# Reading a minibinder's interface, swap by swap

Our target is a WGR domain-containing protein from Bacillales, possibly just one domain of it. Every structure and every effect on binding here is computed rather than measured.

Target sequence: MKKAFTYQDEKSNKFWTIDYSGLTIGVHYGKNGTIGKYEIKEFSSREDCEKEAKKLIASKMKKGYQENHIYDFDNCLYVDVGEYGPHPKTSHPRFVAHFIEEFYYDCGDEEAPFGSDEGSDTLNEMQEIIRKKHTIDFATFPKHLIESLWGMHYIAVDTLDEKTVRDIAKEHEMDMLQSDMVTYATAFGQIKITGKLDSDLKKNALLALKRFAIMYSSGKLTATQQTMYNNLLTF

Starting design: MTREEIILESRYRTRMVWYHYFRDVRRVARAFRAAGDTERSRADKERGLREAQQRLDAALRRIQADLEAALS

Co-folded model of the target and the binder:
Amino acid sequence: MKKAFTYQDEKSNKFWTIDYSGLTIGVHYGKNGTIGKYEIKEFSSREDCEKEAKKLIASKMKKGYQENHIYDFDNCLYVDVGEYGPHPKTSHPRFVAHFIEEFYYDCGDEEAPFGSDEGSDTLNEMQEIIRKKHTIDFATFPKHLIESLWGMHYIAVDTLDEKTVRDIAKEHEMDMLQSDMVTYATAFGQIKITGKLDSDLKKNALLALKRFAIMYSSGKLTATQQTMYNNLLTF
Amino acid sequence: MTREEIILESRYRTRMVWYHYFRDVRRVARAFRAAGDTERSRADKERGLREAQQRLDAALRRIQADLEAALS
Repeated sequence: MKKAFTYQDEKSNKFWTIDYSGLTIGVHYGKNGTIGKYEIKEFSSREDCEKEAKKLIASKMKKGYQENHIYDFDNCLYVDVGEYGPHPKTSHPRFVAHFIEEFYYDCGDEEAPFGSDEGSDTLNEMQEIIRKKHTIDFATFPKHLIESLWGMHYIAVDTLDEKTVRDIAKEHEMDMLQSDMVTYATAFGQIKITGKLDSDLKKNALLALKRFAIMYSSGKLTATQQTMYNNLLTF
Repeated sequence: MTREEIILESRYRTRMVWYHYFRDVRRVARAFRAAGDTERSRADKERGLREAQQRLDAALRRIQADLEAALS
């Protein structure tokens, strides 16, 4: 259940939104036109979650907030609350609807986009930049992150030829691994934050997943990798 | 363990040591940017990179010694 509210007077022009379902409440608020702030509340039961959500709504309406039925939840930038990590309530609605598997939010699943150290570091860096600058050049971000921000070596591999991939890996295995994982983490991260996916980044992320399988999964995607690949392909 | 299994385990350990080294370098770079470019933060960055290199070198030497012992 998603609801949005606005408060306007001579000195204030504010929004307050609530997204509640299952055991979790997400709240997003601030001055209209700003990125705002996100908060998460978790509950032990659906009944307690719904009760608290209705209480919060009633409190805001009593303070003079009015429901905004035309609020565009797709026109927001989404960033996580640090103590909760990647979370559906701080993710773009198009990401939540399309990427339904729980592993997308699991910081401990090393195969998942944000569960590896590379993926987690990538998402954290993206969100820090979004909080400050509100935009990223997503197609070139993997190169920028690795070279300019981390001072490391970015490898642009554009082939799935196994011999060529393995030859590059003989001297550059860890650089290629980092570049590929950062690339597909950036793709999923762009969707999670913005609900959009750059077409060049999509192509490169799909190749990166397949190269990872060549190097570490006997040329065949694991069940998790195949799900990630299919979900990204069809987005 | 067979000779083949010993070699494969050694390769896995080596990859994990490098993986941790890359993570250490990323974390040092992030901390430096958060602190801003000052004499102190440059010194912290240099120390962090040196310590990451030292951990890597020590771990690689241990892996090599373990491999040689296991194959002897």

This 72-residue minibinder lays its first helix across an acidic, largely helical surface. Binder residues Trp18, Phe22, Val25 and Ala29 rest on a greasy patch that includes the target's Trp150, Met152 and Met174. The binder's Arg15 leans on target Tyr216, and its Tyr19 meets Asp117 and Glu118. Its Arg23, Arg26, Arg27, Arg30 and Arg33 form salt bridges along an acidic stretch from Asp117 to Glu128.

Throughout, residues numbered above 100 are the target's and the rest are the binder's. Each candidate is made from the best design so far, the working design, and compared with it.

## 1. R23K and R26Y

Do R23K and R26Y together reduce the binder's affinity for the target? Yes, the predicted drop is large. Arg23 pairs with the target's Asp117, while Arg26 pairs with Asp121, hydrogen-bonds to Gln178 and lies against Glu118 and Trp150. With lysine and tyrosine there, the binder finds no reliable placement. A rigid ring may fit poorly at 26, but we cannot divide the blame between the swaps.

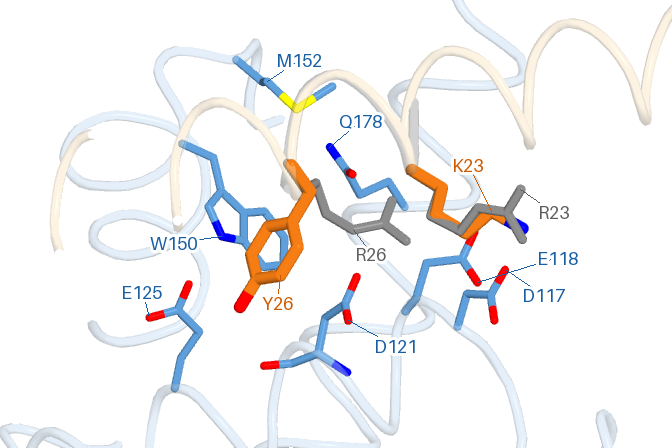
R23K and R26Y laid onto the earlier design's pose near Asp117, Asp121 and Trp150, with old side chains gray, new ones orange and target residues blue. Each close-up shows one of several predicted models, with close polar atoms joined by dashes; some don't hold up in repeat predictions, and the text doesn't count them.

## 2. R30K

What is your verdict on R30K: a help, a hindrance, or neither? Neither, really, in the prediction. Lysine makes the same salt bridge to the target's Glu128 that arginine does, so either long, positive side chain seems to serve. The working design keeps Arg30.

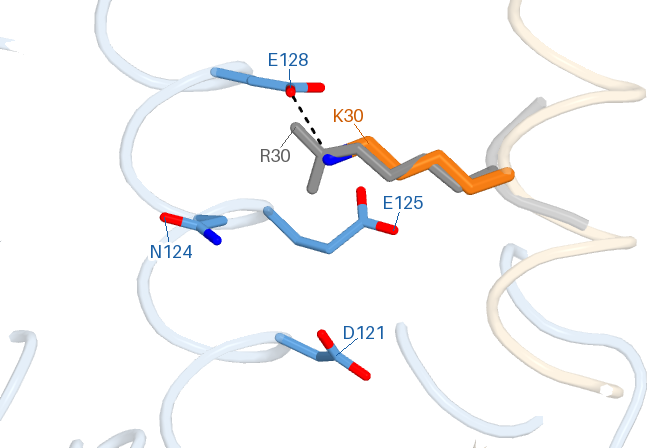
R30K beside the target's Asp121, Glu125 and Glu128.

## 3. F22Y and R33F

Would you expect F22Y with R33F to loosen the binder's hold? Yes, the modelled hold is much looser. Tyr22 keeps phenylalanine's seat among the target's Met152, Met174, Asp175 and Gln178, and adds a hydrogen bond to Asp175. Phe33 still touches Leu149, but lacks arginine's salt bridge to Glu125 and its hydrogen bond to the Leu149 backbone. Those losses are plausible culprits, though neighboring contacts also rearrange and neither swap is isolated.

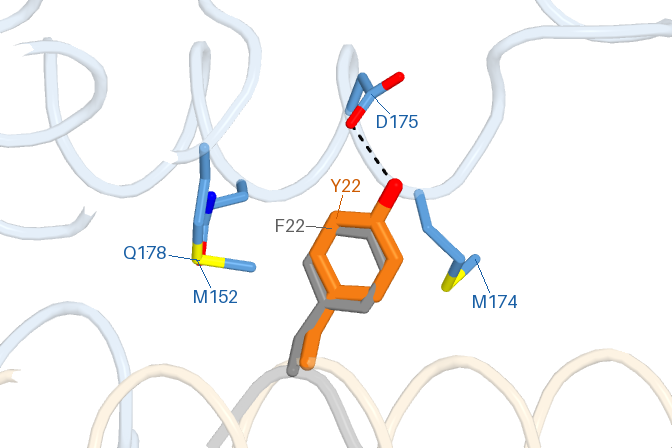
F22Y among the target's Met152, Met174, Asp175 and Gln178.

## 4. F22Y and A29Y

Is there any binding penalty from F22Y with A29Y? Yes, a heavy one is predicted. Tyr22 again bonds to the target's Asp175, and Tyr29 rests on Trp150 as alanine does, while Arg30 loses Glu128. The contacts explain little. Perhaps the ring crowds position 29, or the hydroxyl at 22 sheds water at a cost its new bond cannot repay.

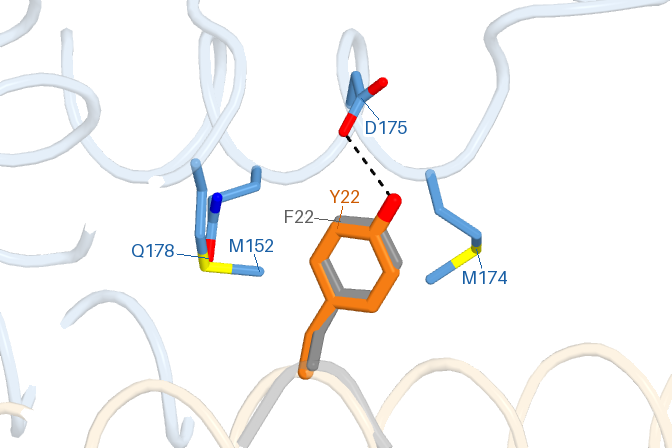
F22Y with the target's Asp175 and neighboring Met152, Met174 and Gln178.

## 5. R33A

After R33A, how well does this binder bind? Far less well, by the prediction. Alanine cannot reach the target's Glu125 or Leu149, and further along the helix Tyr19 and Arg23 lose some contact with Asp117. This swap comes alone, so we can infer that Arg33 helps anchor its end of the interface. The starting design remains our working design.

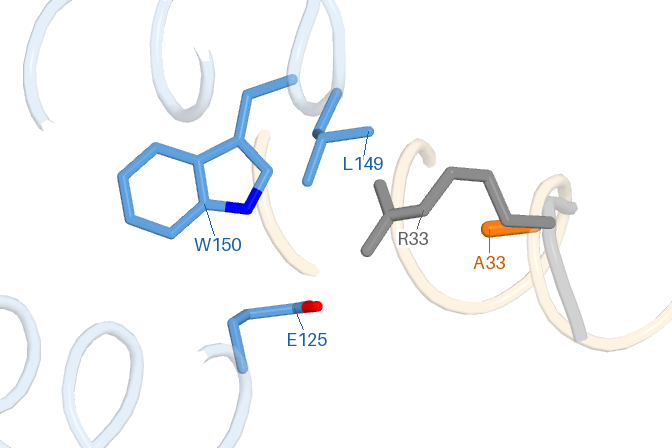
R33A opposite the target's Glu125, Leu149 and Trp150.

## 6. Y19H and V28I

In what direction, if any, would Y19H with V28I move binding? Upward, the calculation says. The smaller His19 gives up tyrosine's packing, including that on the target's Met174, but hydrogen-bonds to Asp117 and Glu118. Arg27 gains a salt bridge to Asp117, and Arg30 settles against Glu125. Position 28 has no lasting target contact as either valine or isoleucine. A compact polar ring may suit this acidic spot, although an indirect effect of Ile28 is also possible. Both swaps enter the working design.

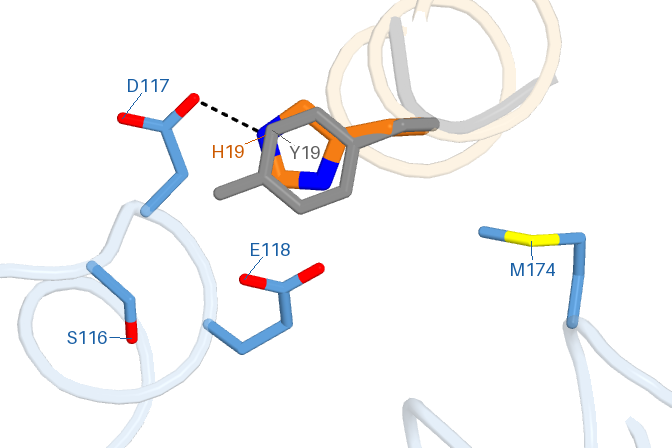
Y19H near the target's Asp117, Glu118 and Met174.

## 7. R27F and R33K

Does the pair R27F and R33K reduce affinity? Yes, predicted affinity falls. Phenylalanine at 27 abandons arginine's salt bridges to the target's Asp117 and Asp121 and finds no steady partner instead. Lys33 still pairs with Glu125, but neither packs against Leu149 nor bonds to its backbone. Either loss could matter, and we keep both arginines.

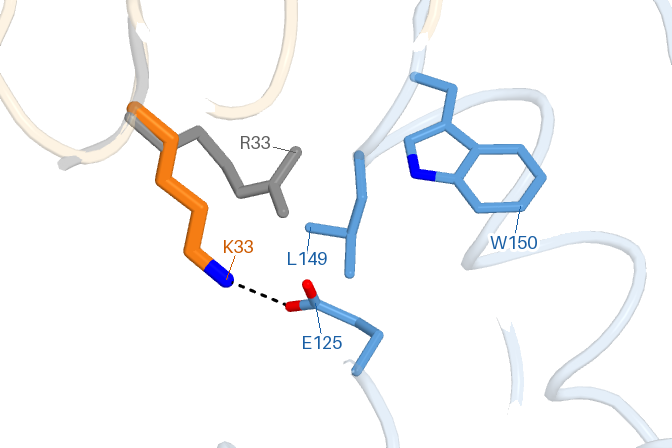
R33K with the target's Glu125, Leu149 and Trp150.

## 8. R33Y

How would you judge R33Y: help, hindrance, or neither? A serious hindrance, as computed. Tyrosine only grazes the target's Lys132, and the links from 33 to Glu125 and Leu149 are gone. Arg30 picks up a salt bridge to Glu125, evidently without making up the difference. Tyrosine can donate a hydrogen bond, but its stiff ring apparently cannot put the donor where arginine does.

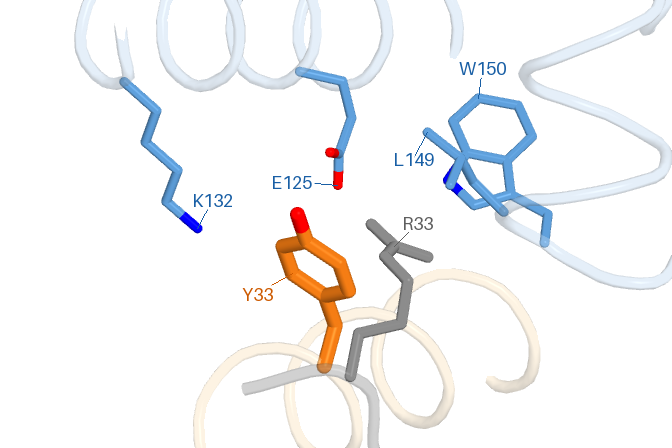
R33Y amid the target's Glu125, Lys132, Leu149 and Trp150.

## 9. R26I

Should R26I loosen the binder's grip? No, the predicted grip is about the same. Isoleucine forfeits arginine's bonds to the target's Asp121 and Gln178, and packs against Trp150 and Met152. Arg23 takes up Asp121, while Arg27 loses its salt bridges. Position 26 lies between acidic and greasy surfaces, so hydrophobic packing may compensate for the lost polar contacts. With no gain, Arg26 stays.

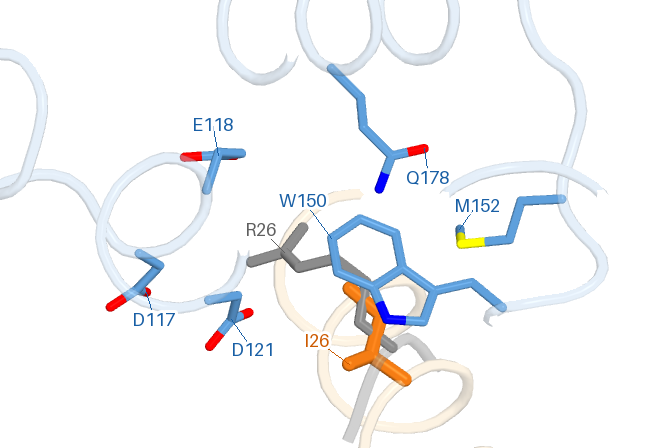
R26I between the target's Asp121, Trp150, Met152 and Gln178.

## 10. R15E and R26K

Do we pay a binding penalty for R15E with R26K? Yes, we are predicted to. Glu15 gives up arginine's contact with the target's Tyr216 and brings a negative charge close to Glu173. Lys26 pairs with Glu118 and Asp121 and still touches Trp150, but misses Gln178; His19 also loses its bond to Glu118. Repulsion at 15 is a reasonable suspect, though this candidate cannot separate it from the change at 26.

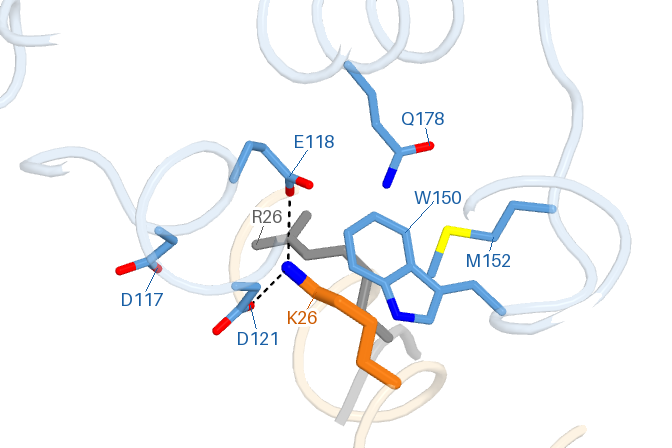
R26K near the target's Glu118, Asp121, Trp150 and Gln178.

## 11. F22I and R26A

With F22I and R26A in place, how well does the binder bind? Probably far less well, and no dependable bound arrangement emerges. In the working design, Phe22 and Arg26 sit one helical turn apart, covering the target's Met152, Met174, Gln178 and Trp150 between them. Shrinking both may hollow out the middle of the interface, though the share due to each is unknown.

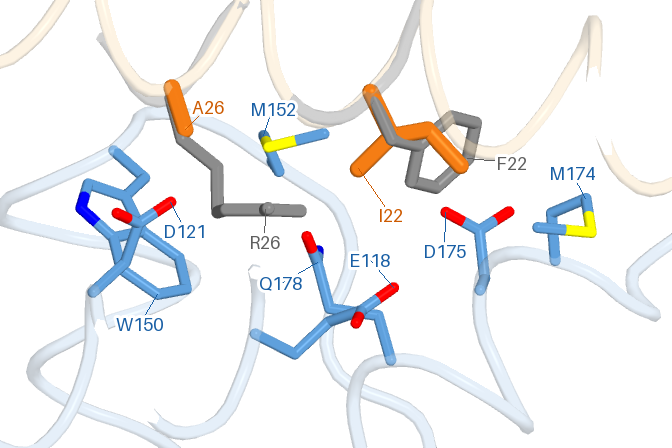
F22I and R26A laid onto the earlier design's pose, facing the target's Asp121, Trp150, Met152 and Met174.

## 12. V25A

Which way, if any, does V25A move binding? Predicted binding stays put. Alanine touches the target's Met152 just as valine does, which suggests that valine's extra methyl groups contribute little here. The working design retains Val25.

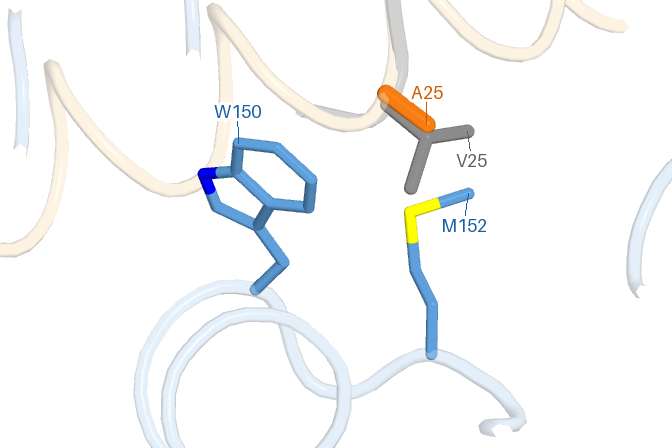
V25A next to the target's Trp150 and Met152.

## 13. R33K

Does R33K on its own reduce affinity? Yes, the computed affinity is lower. Lysine keeps the salt bridge to the target's Glu125 but loses the packing and backbone bond at Leu149, and Arg27 lets go of Asp117. Charge alone therefore seems insufficient at 33; arginine's longer, branched tip can serve both partners at once. This swap could also account for the decline in candidate 7 without any cost from R27F.

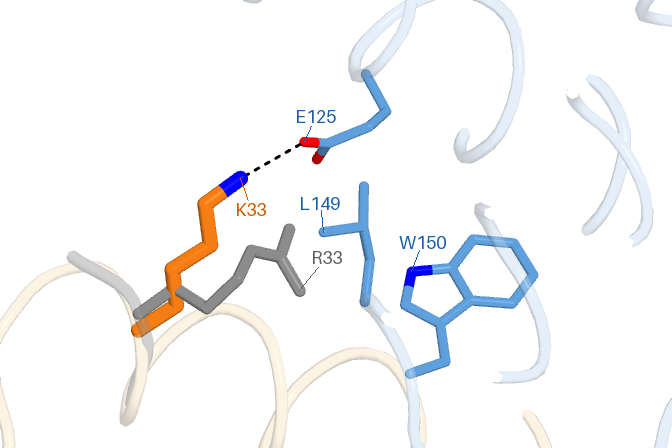
R33K facing the target's Glu125, Leu149 and Trp150.

## 14. V25I

Is V25I a help, a hindrance, or neither? Neither, as modelled. Isoleucine lies against the target's Met152 and gains no new partner. Alanine, valine and isoleucine all fare alike, so this position appears tolerant of modest changes in hydrophobic size. Again we keep valine.

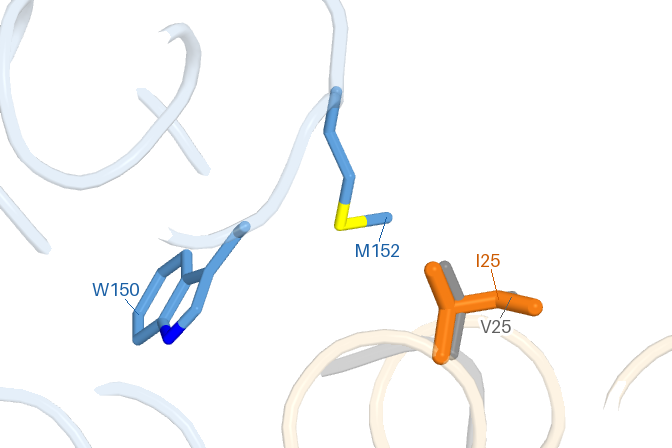
V25I alongside the target's Trp150 and Met152.

## 15. R33V

Would you expect R33V to weaken the hold? Yes, the predicted hold weakens greatly. Valine is short and nonpolar, and it makes no lasting contact with the target's Glu125, Leu149 or anything else. As with alanine, the likely problem is a lack of both reach and a hydrogen-bond donor.

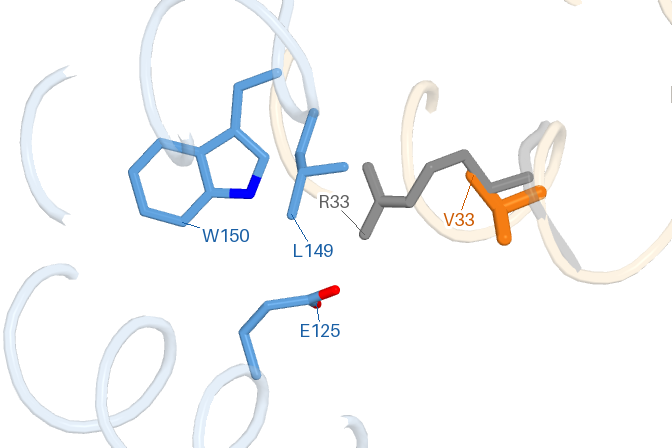
R33V across from the target's Glu125, Leu149 and Trp150.

## 16. H19L and R33Q

Any penalty from H19L with R33Q? None is predicted, and no bonus either. Leu19 trades histidine's hydrogen bonds to the target's Asp117 and Glu118 for packing on Met174 and Leu177. Gln33 cannot form the salt bridge to Glu125, which Arg30 takes over, but its amide preserves the bond to the Leu149 backbone.

The other replacements at 33 all lose that bond and all fare worse, which hints at its importance. Still, a gain at 19 could be masking a loss at 33. Neither swap is carried forward.

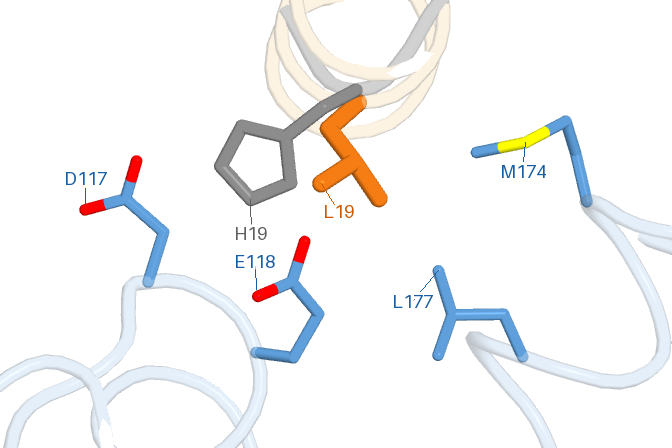
H19L among the target's Asp117, Glu118, Met174 and Leu177.

## 17. R23N

How well does the binder bind after R23N? Probably about as well as before. Asparagine stays against the target's Asp117, with a hydrogen bond in place of arginine's salt bridge. Arg27 loses its salt bridges, while Arg30 gains one to Glu125. A neutral polar contact seems enough at 23, but it offers no advantage, so Arg23 remains.

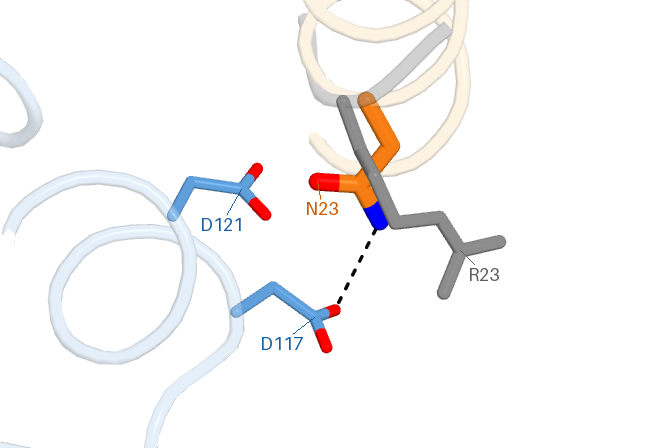
R23N by the target's Asp117 and Asp121.

## 18. H19R

In what direction would H19R move binding? Upward, according to the prediction. Histidine hydrogen-bonds to the target's Asp117 and Glu118. Arginine instead forms salt bridges with Glu118 and with Glu110, in a loop, and packs against Met174, Leu177 and Met181. Arg15 also gains contact with Leu177. Arginine seems to combine what histidine and leucine offer separately: a polar tip for the acids and a long stem for the greasy surface. It joins the working design.

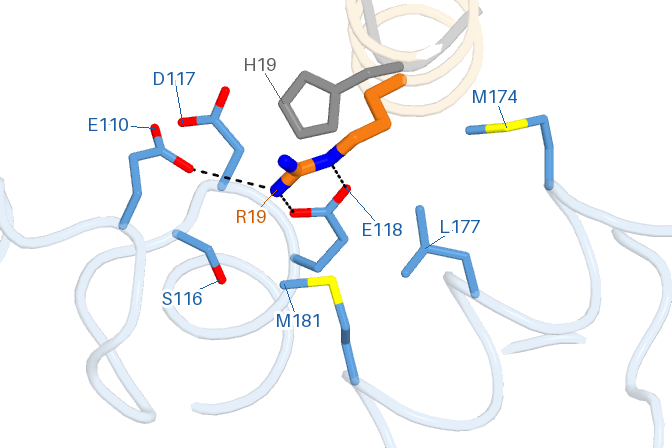
H19R with the target's Glu110, Glu118, Met174, Leu177 and Met181.

## What the target asks of a binder

Candidate 18 is the best design overall. It differs from the start by Y19R and V28I, has a confidently modelled interface, and is predicted to bind far better.

Final design: MTREEIILESRYRTRMVWRHYFRDVRRIARAFRAAGDTERSRADKERGLREAQQRLDAALRRIQADLEAALS

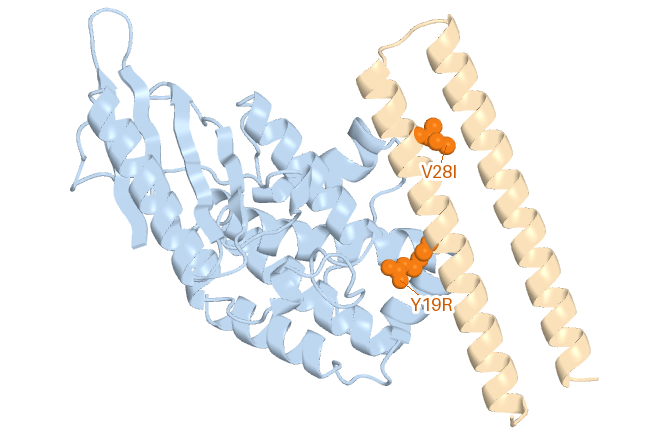
The whole final complex, with the target pale blue, the binder pale orange and the side chains changed from the start, Arg19 and Ile28, as orange spheres.

The predictions favor a helix with a hydrophobic center and long, positive side chains along its acidic flank. Binder position 19 does best with arginine, which reaches the target's Glu110 and Glu118 while covering nearby hydrophobic residues. Position 33 also favors arginine, apparently because it engages both Glu125 and the Leu149 backbone. Glutamine may substitute there, but appears only alongside Leu19.

In the center, the predictions support keeping Phe22 over the target's Met152 and Met174, and Ala29 against Trp150, although neither is changed alone. Trp18 touches Met174 but goes untested, and the role of Ile28 is unresolved. There is more freedom elsewhere: arginine or asparagine at 23, alanine, valine or isoleucine at 25, arginine or isoleucine at 26, and arginine or lysine at 30.

The clearest things to avoid are short nonpolar residues, aromatic rings and lysine at 33. With less certainty, since they come from paired swaps, the predictions also discourage an acid at 15 near the target's Glu173, tyrosine at 22, 26 or 29, and shrinking 22 and 26 together.